# Fitting a helical minibinder to a Caenorhabditis galectin

A galectin is a difficult surface to grip. Its shallow β-sheet faces mix small nonpolar patches with exposed backbone and charged side chains, so a binder must cover those patches while compensating any polar group it strips of water. Here an 84-residue helical minibinder meets a galectin from Caenorhabditis.

Target sequence: MAAPILNPSVPGTFALPFGVRSGLQIAVNGLVKHKKDFVVNLISGGNIALHVNFRFEKQKIVAINAKIDNAWGNEISHANPLHHDQAFDLQIRVYPGYFHITTNGVLLGDFPHRLPFESIQAINLEGKVHINNVQYSQFH

Starting binder: SISDYDNDNDEGKTLEEILEDYQDRLEDLEKLYKNLTDQVTAAKKSKENPKLYIDLAIIVLKLIGRKKAKIANVKARIAEAKAQ

Predicted structure:
């Protein structure tokens, strides 16, 4: 099992030390310090295979999308269950057909793959959030 | 594509609010650029392929340039409005 990313700087981009396969769980553990948006991205070269945007400043939603060849696809969204000063996890589980995405036990959505998940090379963290760690595990 | 979520939405904002948003975004882009260039250095020191970090750094550097140009434009518009 690959070592976690401890206390990563935000903003930051961190290579995954392995090839992404179905059965992988990526867990992002952090603390919402401000009522400001933050983003977790899974990067495939110049593309974003998965974009998870926790919005607080306007509509309080989590927007989920992909960016391919500099074009955003169709967004799916969910009400943002997080509030300031709350510890949270974001769990991204790679199933063969989709990402299963939860935060603090709340299902945000199942996001069908728009790029091969094997092409994912890095995780990117941006916005106004404190991240304690990024952990990797196998689910089921 | 790029490693950030840059969707500028200026609708309904004053010029001063737009400037503040752009300056905050520029700060984040500059931090991201530093993170990427540090990762290039670390990869070279560890004899790993730095190509992903280099490619992303080039993209971010272009975004920094574009944001700086937008900031300069907004500052000029603010100055113009004050002279009216």
């Amino acid at each position: 099992m690959a070592a976690p990313i401890l206390n990563p700087s935000v903003p930051g981009t961190f290579a995954l030390p392995f090839g992404v396969r179905s059965g992988l769980q990526i867990a992002v553990n952090g603390l919402v310090k401000h009522k400001k948006d933050f983003v977790v991205n899974l990067i495939s070269g110049g593309n974003i295979a998965l974009h998870v945007n926790f919005r607080f400043e306007k509509q309080k939603i989590v927007a989920i999308n992909a960016k391919i060849d500099n074009a955003w696809g169709n967004e799916i969204s969910h009400a943002n269950p997080l509030h300031h000063d709350q510890a949270f996890d974001l769990q991204i589980r790679v199933y063969p057909g989709y990402f299963h995405i939860t935060t603090n036990g709340v299902l945000l959505g199942d996001f069908p793959h728009r790029l091969p998940f094997e092409s994912i090379q890095a995780i990117n963290l941006e916005g106004k959030v404190h991240i304690n760690n990024v952990q990797y595990s196998q689910f089921h | 594509s790029i490693s950030d979520y840059d969707n500028d939405n200026d609708e309904g904002k004053t010029l001063e609010e737009i400037l503040e948003d752009y300056q905050d975004r520029l700060e984040d882009l500059e931090k991201l650029y530093k993170n990427l260039t540090d990762q290039v250095t670390a990869a070279k020191k560890s004899k790993e392929n730095p190509k992903l970090y280099i490619d992303l750094a080039i993209i971010v550097l272009k975004l920094i340039g574009r944001k700086k140009a937008k900031i300069a434009n907004v500052k000029a518009r603010i100055a113009e409005a004050k002279a009216q």

The structures and binding effects below are a prediction model's presumably reasonable guesses, and none has been measured.

Initially, the binder's second helix lies across target P11, G12 and T13, with D24 and D28 pairing with target K128. The third helix reaches target A15, I43, G45 and Q121, and the first places Y5 against target V39 and H51. Each step alters the working design, the best binder so far.

## Step 1: L36I + Q39G

L36I + Q39G likely disfavors complex formation. In the second helix, L36 grazes target T13 and Q39 hydrogen-bonds to its backbone. The variant cannot be placed reliably. Glycine and β-branched isoleucine both suit a helix less well, which may contribute. Neither change is kept.

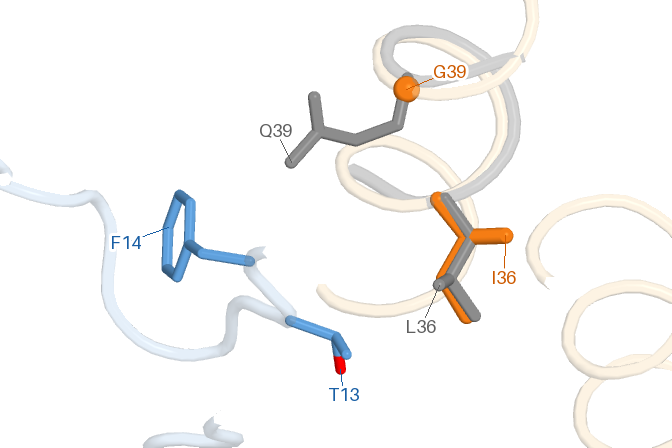
Q39G and L36I overlaid on the earlier pose near target T13 and F14, with old side chains gray, new ones orange and target residues blue. The close-ups each come from a single predicted structure, whose polar contacts are dashed; some don't hold up in repeat predictions, and the text doesn't count them.

## Step 2: S3R + Q39E

With S3R + Q39E, binding would probably be compromised. S3, in the first helix, only brushes target N41 and E126, while glutamate at 39 cannot donate the hydrogen bond that glutamine does. No dependable pose emerges to separate the two effects.

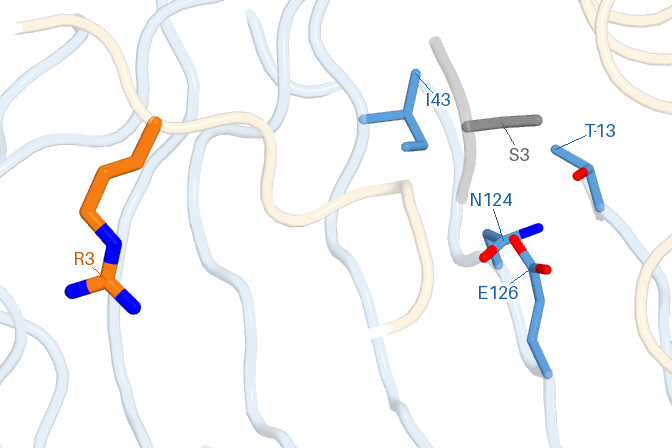
S3R overlaid on the earlier pose near target T13, I43, N124 and E126.

## Step 3: S3Q + N7M + K31G

When S3Q + N7M + K31G is introduced, predicted binding declines. S3 and N7 contribute little contact, but K31 rests against target P11. Glycine removes that cover and may loosen the second helix, though the variant's placement is too uncertain to confirm this.

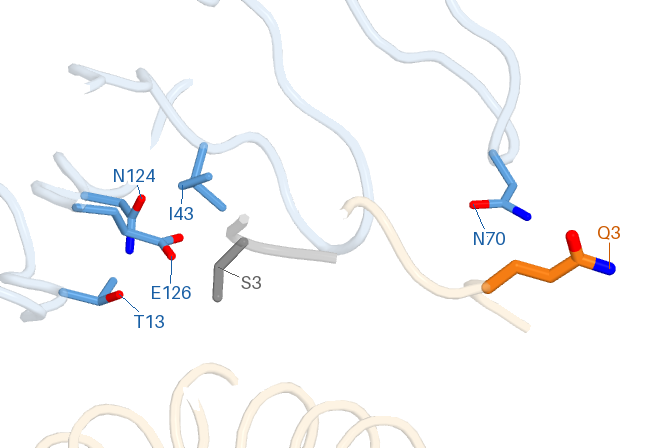
S3Q overlaid on the earlier pose near target I43, N124 and E126.

## Step 4: L32F + L36I

L32F + L36I reduces predicted affinity. L32 fits against target P11 and G12, one helical turn from L36 and its light contact with target T13. The variant has no trustworthy pose; a rigid ring at 32 may fit this close approach poorly.

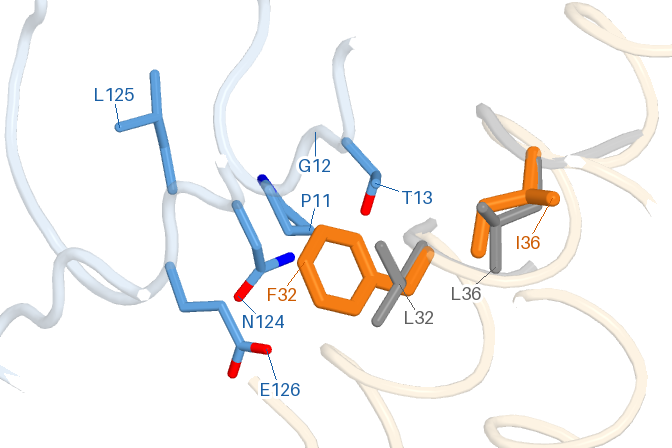
L32F and L36I beside target P11, G12, T13 and E126.

## Step 5: N7V + E11Q

For N7V + E11Q, the computed call is no real difference. Neither asparagine nor valine at 7 holds onto the target, and the loop residue at 11 loses only a glancing contact with target K58. The starting binder remains the working design.

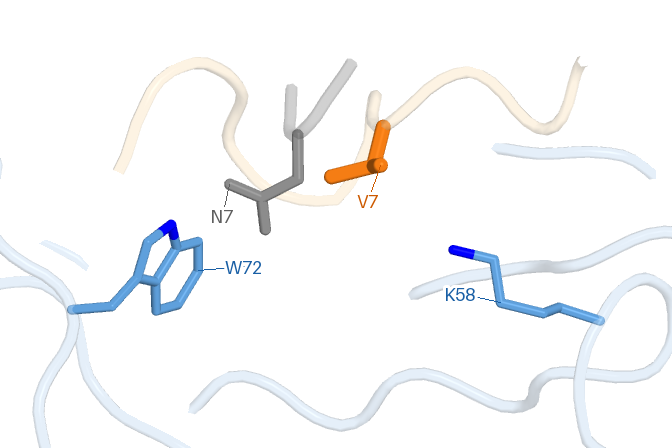
N7V with target K58 and W72.

## Step 6: N9F + R25K + N35Q

The N9F + R25K + N35Q variant's affinity probably rises far above the working design's. In the first helix, N9 merely skims target K58, whereas F9 lies against it, plausibly using the lysine's methylenes as a nonpolar surface. Q35 preserves asparagine's contact with target G12 and hydrogen bond to the T13 backbone. Position 25 makes no lasting contact either way. F9 is the most visible difference, but its share is untested. All three changes carry forward.

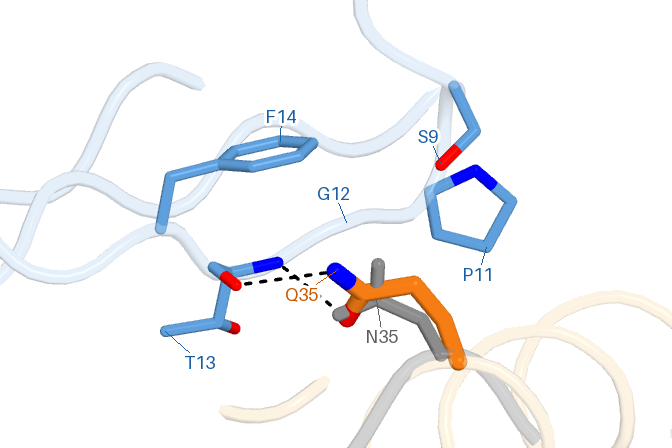
N35Q beside target P11, G12, T13 and F14.

## Step 7: E11K + L36Y

E11K + L36Y likely favors complex formation. Where leucine grazes target T13, Y36 both covers it and hydrogen-bonds to it, a good match for threonine's methyl and hydroxyl. Position 11 stays clear of the target. Elsewhere, binder D28 settles against target P11, and L32 and the S1 backbone engage target E126. Q39 loses its hydrogen bond, so that bond appears dispensable here. Both changes join the working design.

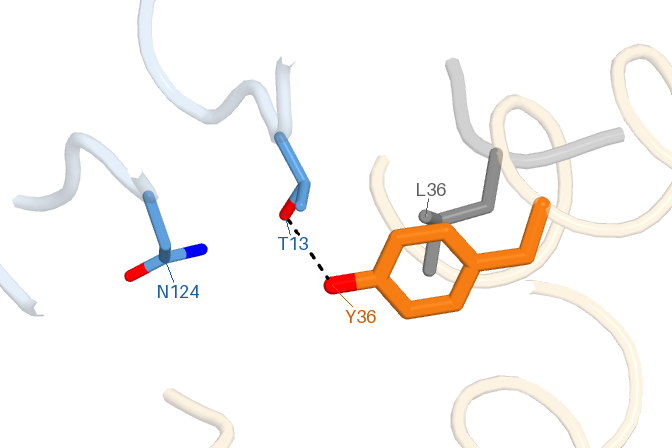
L36Y with target T13 and N124.

## Step 8: S1N + D24S + Y53W

If S1N + D24S + Y53W were adopted, binding would probably suffer. N1 loses serine's hydrogen bonds to target E126, and S24 loses a faint contact with target K128. In the third helix, Y53 skims target T13 and A15, whereas W53 lies against I43 and G46. The binder docks differently, and the new nonpolar contacts apparently do not make up for the losses.

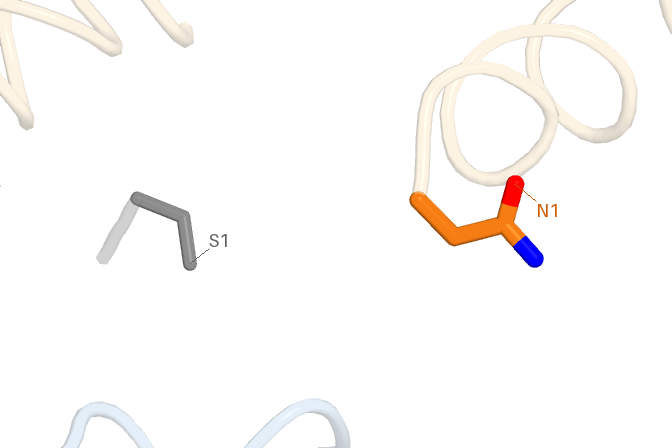
S1N with the old binder overlaid on the new pose and no target residue close enough to draw.

## Step 9: K13R + D24N + L32M

With K13R + D24N + L32M, modelled binding falls sharply. Beforehand, loop residue K13 forms a salt bridge with target E57, D24 lies near K128, and L32 meets P11, G12 and E126. The changes look conservative, yet no convincing pose survives. Trading leucine's branched shape for flexible methionine is one possible cause.

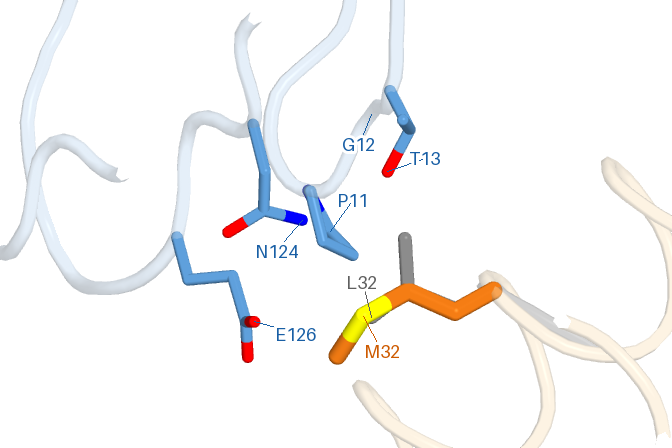
L32M overlaid on the earlier pose near target P11, G12, T13 and E126.

## Step 10: Y5L + Y36I

Y5L + Y36I greatly reduces predicted affinity. Position 5 exchanges light contacts with target H51 and N53 for packing against W72. I36 only grazes target T13, without tyrosine's hydrogen bond. Binder S1 and L32 lose their grip on target E126, and I59 leaves G46. Q39 regains its bond, and I2 and Y53 find packing partners, to no net benefit. This partial reversal of step 7 supports a role for Y36, though Y5L may share the cost.

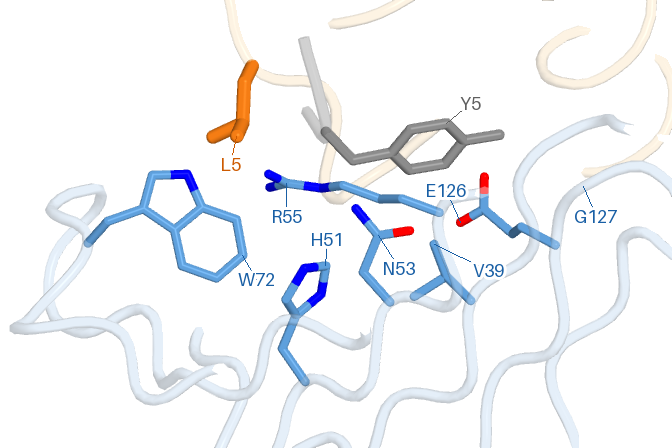
Y5L among target H51, N53, R55 and W72.

## Step 11: K11V + D21A

For K11V + D21A, the predicted verdict is worse. Alanine removes a negative charge in the second helix close to target E57, which ought to relieve repulsion, and neither residue at 11 holds the target. The contacts do not explain this loss.

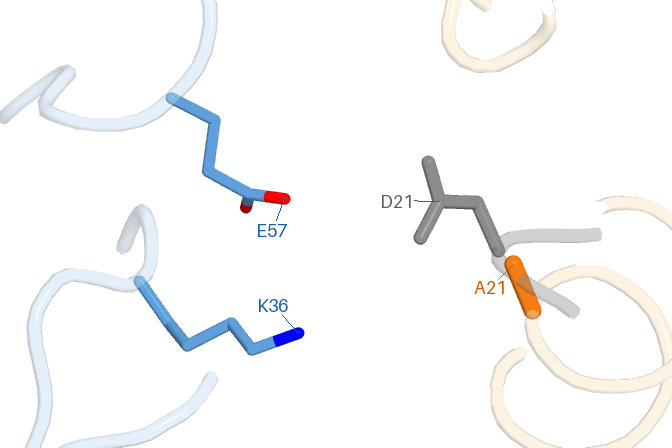
D21A with target K36 and E57.

## Step 12: S1D + D24E

The S1D + D24E variant's affinity probably sinks far below the working design's. S1 hydrogen-bonds to target E126 through both backbone and side chain, while D24 only brushes K128. Aspartate at 1 would bring two carboxylates together, a plausible penalty, although the variant's pose is unresolved.

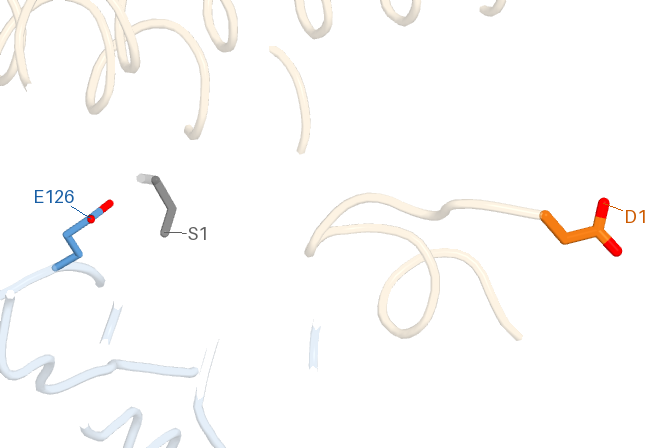
S1D overlaid on the earlier pose beside target E126.

## Step 13: D21H + L32N

D21H + L32N likely disfavors complex formation strongly. Histidine removes the like charge near target E57, but asparagine puts a short polar group where leucine covers target P11, G12 and E126. As with the phenylalanine and methionine variants, the binder cannot be placed with confidence. This suggests that leucine's particular shape matters, though position 32 never changes alone.

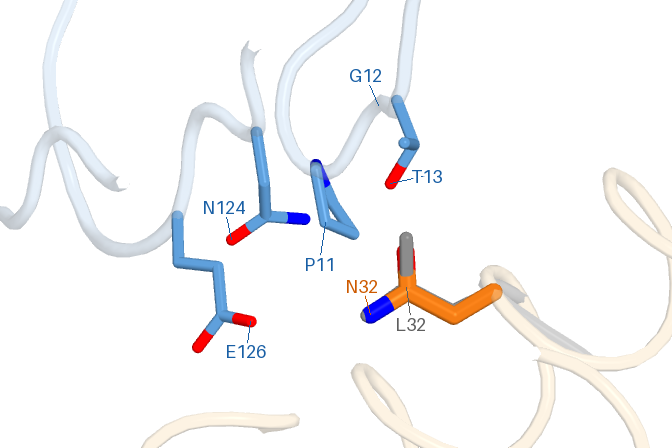
L32N beside target P11, G12, T13 and E126.

## Step 14: I2Q + D8N

With I2Q + D8N, binding would probably improve. I2 lies against target N124, its backbone bonded to E126. In a shifted pose, Q2 instead hydrogen-bonds to target R55 and rests against W72; an amide can both accept a bond from arginine and lie flat on an indole. Position 8 remains out of contact. Binder Y5 gains a hydrogen bond to target D37 and K25 a salt bridge with E126, while S1 loses its backbone bond to E126 and S3 leaves W72. The gain may reflect this whole rearrangement, and both changes are kept.

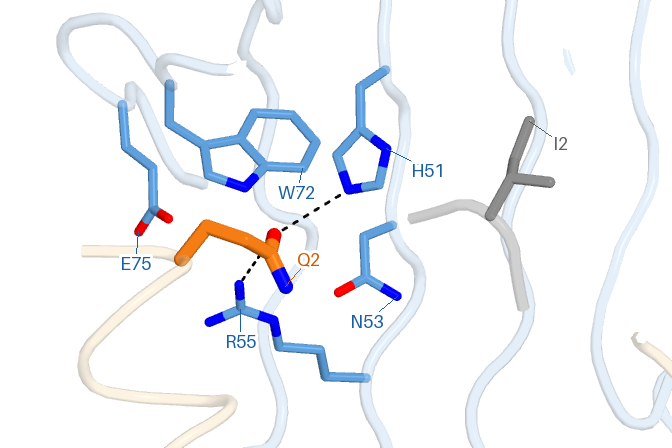
I2Q near target H51, N53, R55, W72 and E75, with the old binder overlaid on the new pose.

## Step 15: D21Y + D24A + L52I

When D21Y + D24A + L52I is introduced, predicted binding drops steeply. The two aspartates sit lightly against target K36 and K128, and L52, in the third helix, fits against target G45 and Q121. No reliable pose remains. Lost charge complementarity and altered branching at 52 are both plausible causes.

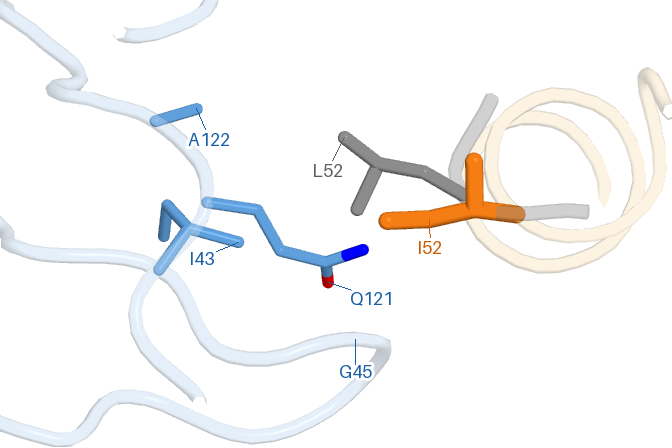
L52I overlaid on the earlier pose near target I43, G45, Q121 and A122.

## Step 16: I59M + N73E

I59M + N73E substantially lowers computed affinity. Both changes lie in the third helix, where M59 retains isoleucine's contact with target G46 and position 73 stays off the interface. The pose shifts, however: Q2 leaves target R55 and W72, Y5 loses its bond to D37, and binder R66 approaches the like charge of target K67. New contacts from Y5 to target H51 and D21 to target K36 seem insufficient compensation.

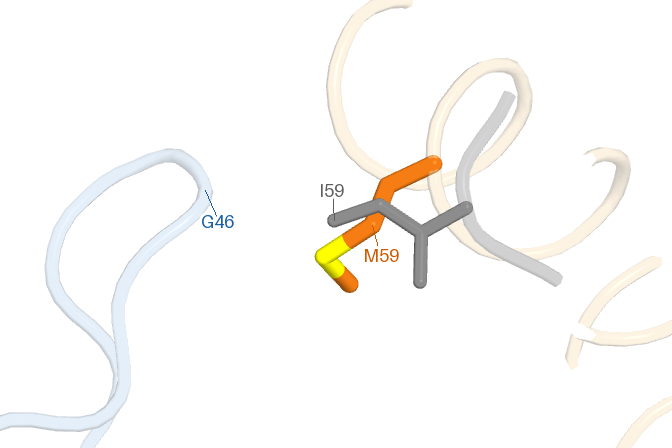
I59M beside target G46.

## Step 17: T41K + E48K

For T41K + E48K, the computed call is much worse. Neither T41, in the second helix, nor E48, in the following loop, holds the target, yet the variant has no credible pose. Both add positive charge, but the contacts offer no explanation.

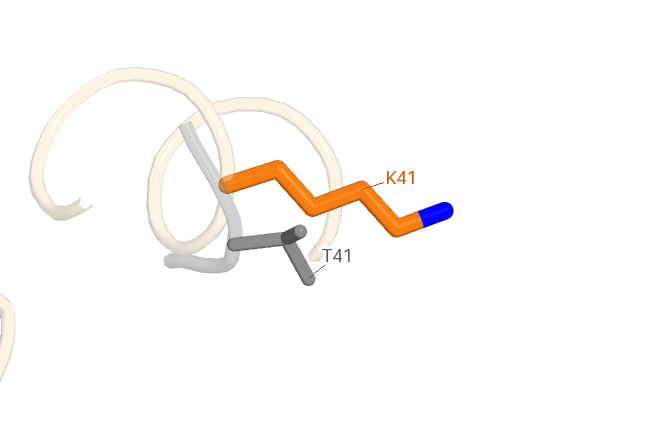
T41K overlaid on the earlier pose, with no target residue close enough to draw.

## What this galectin wants from a binder

The best design comes from step 14 and carries I2Q + D8N + N9F + E11K + R25K + N35Q + L36Y. Its interface is confidently modelled, and it is predicted to bind far better than the start.

Final binder: SQSDYDNNFDKGKTLEEILEDYQDKLEDLEKLYKQYTDQVTAAKKSKENPKLYIDLAIIVLKLIGRKKAKIANVKARIAEAKAQ

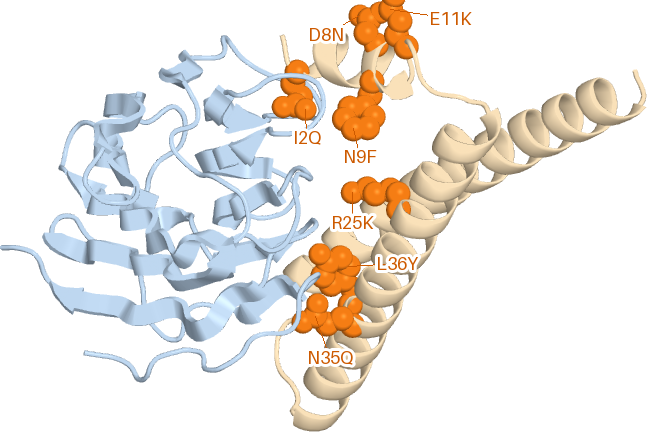
The final complex, with the target pale blue, the binder pale orange and side chains that differ from the start as orange spheres.

The predictions favor a second helix fitted closely over target P11, G12 and T13: leucine at 32, glutamine at 35 bonding to backbone, and tyrosine at 36 supplying both ring and hydroxyl. D28 and K31 add cover for the proline. In the third helix, aliphatic L52 and I59 meet target G45 and G46.

Near the binder's N-terminus, they favor an amide at 2 for target R55 and W72, tyrosine at 5 for D37, and an aromatic ring at 9 against E57 and K58. The backbone at 11 bonds to target K58, while lysines at 13 and 25 pair with target E57 and E126.

The predictions argue against glycine in the second helix, replacing L32, isoleucine at 36, an acid at 1 facing target E126, and extra positive charge at 41 and 48. Variants altering D21 or D24 also fare worse, despite those residues' light contacts. Because the changes always come in groups, each preference for a single position remains an inference.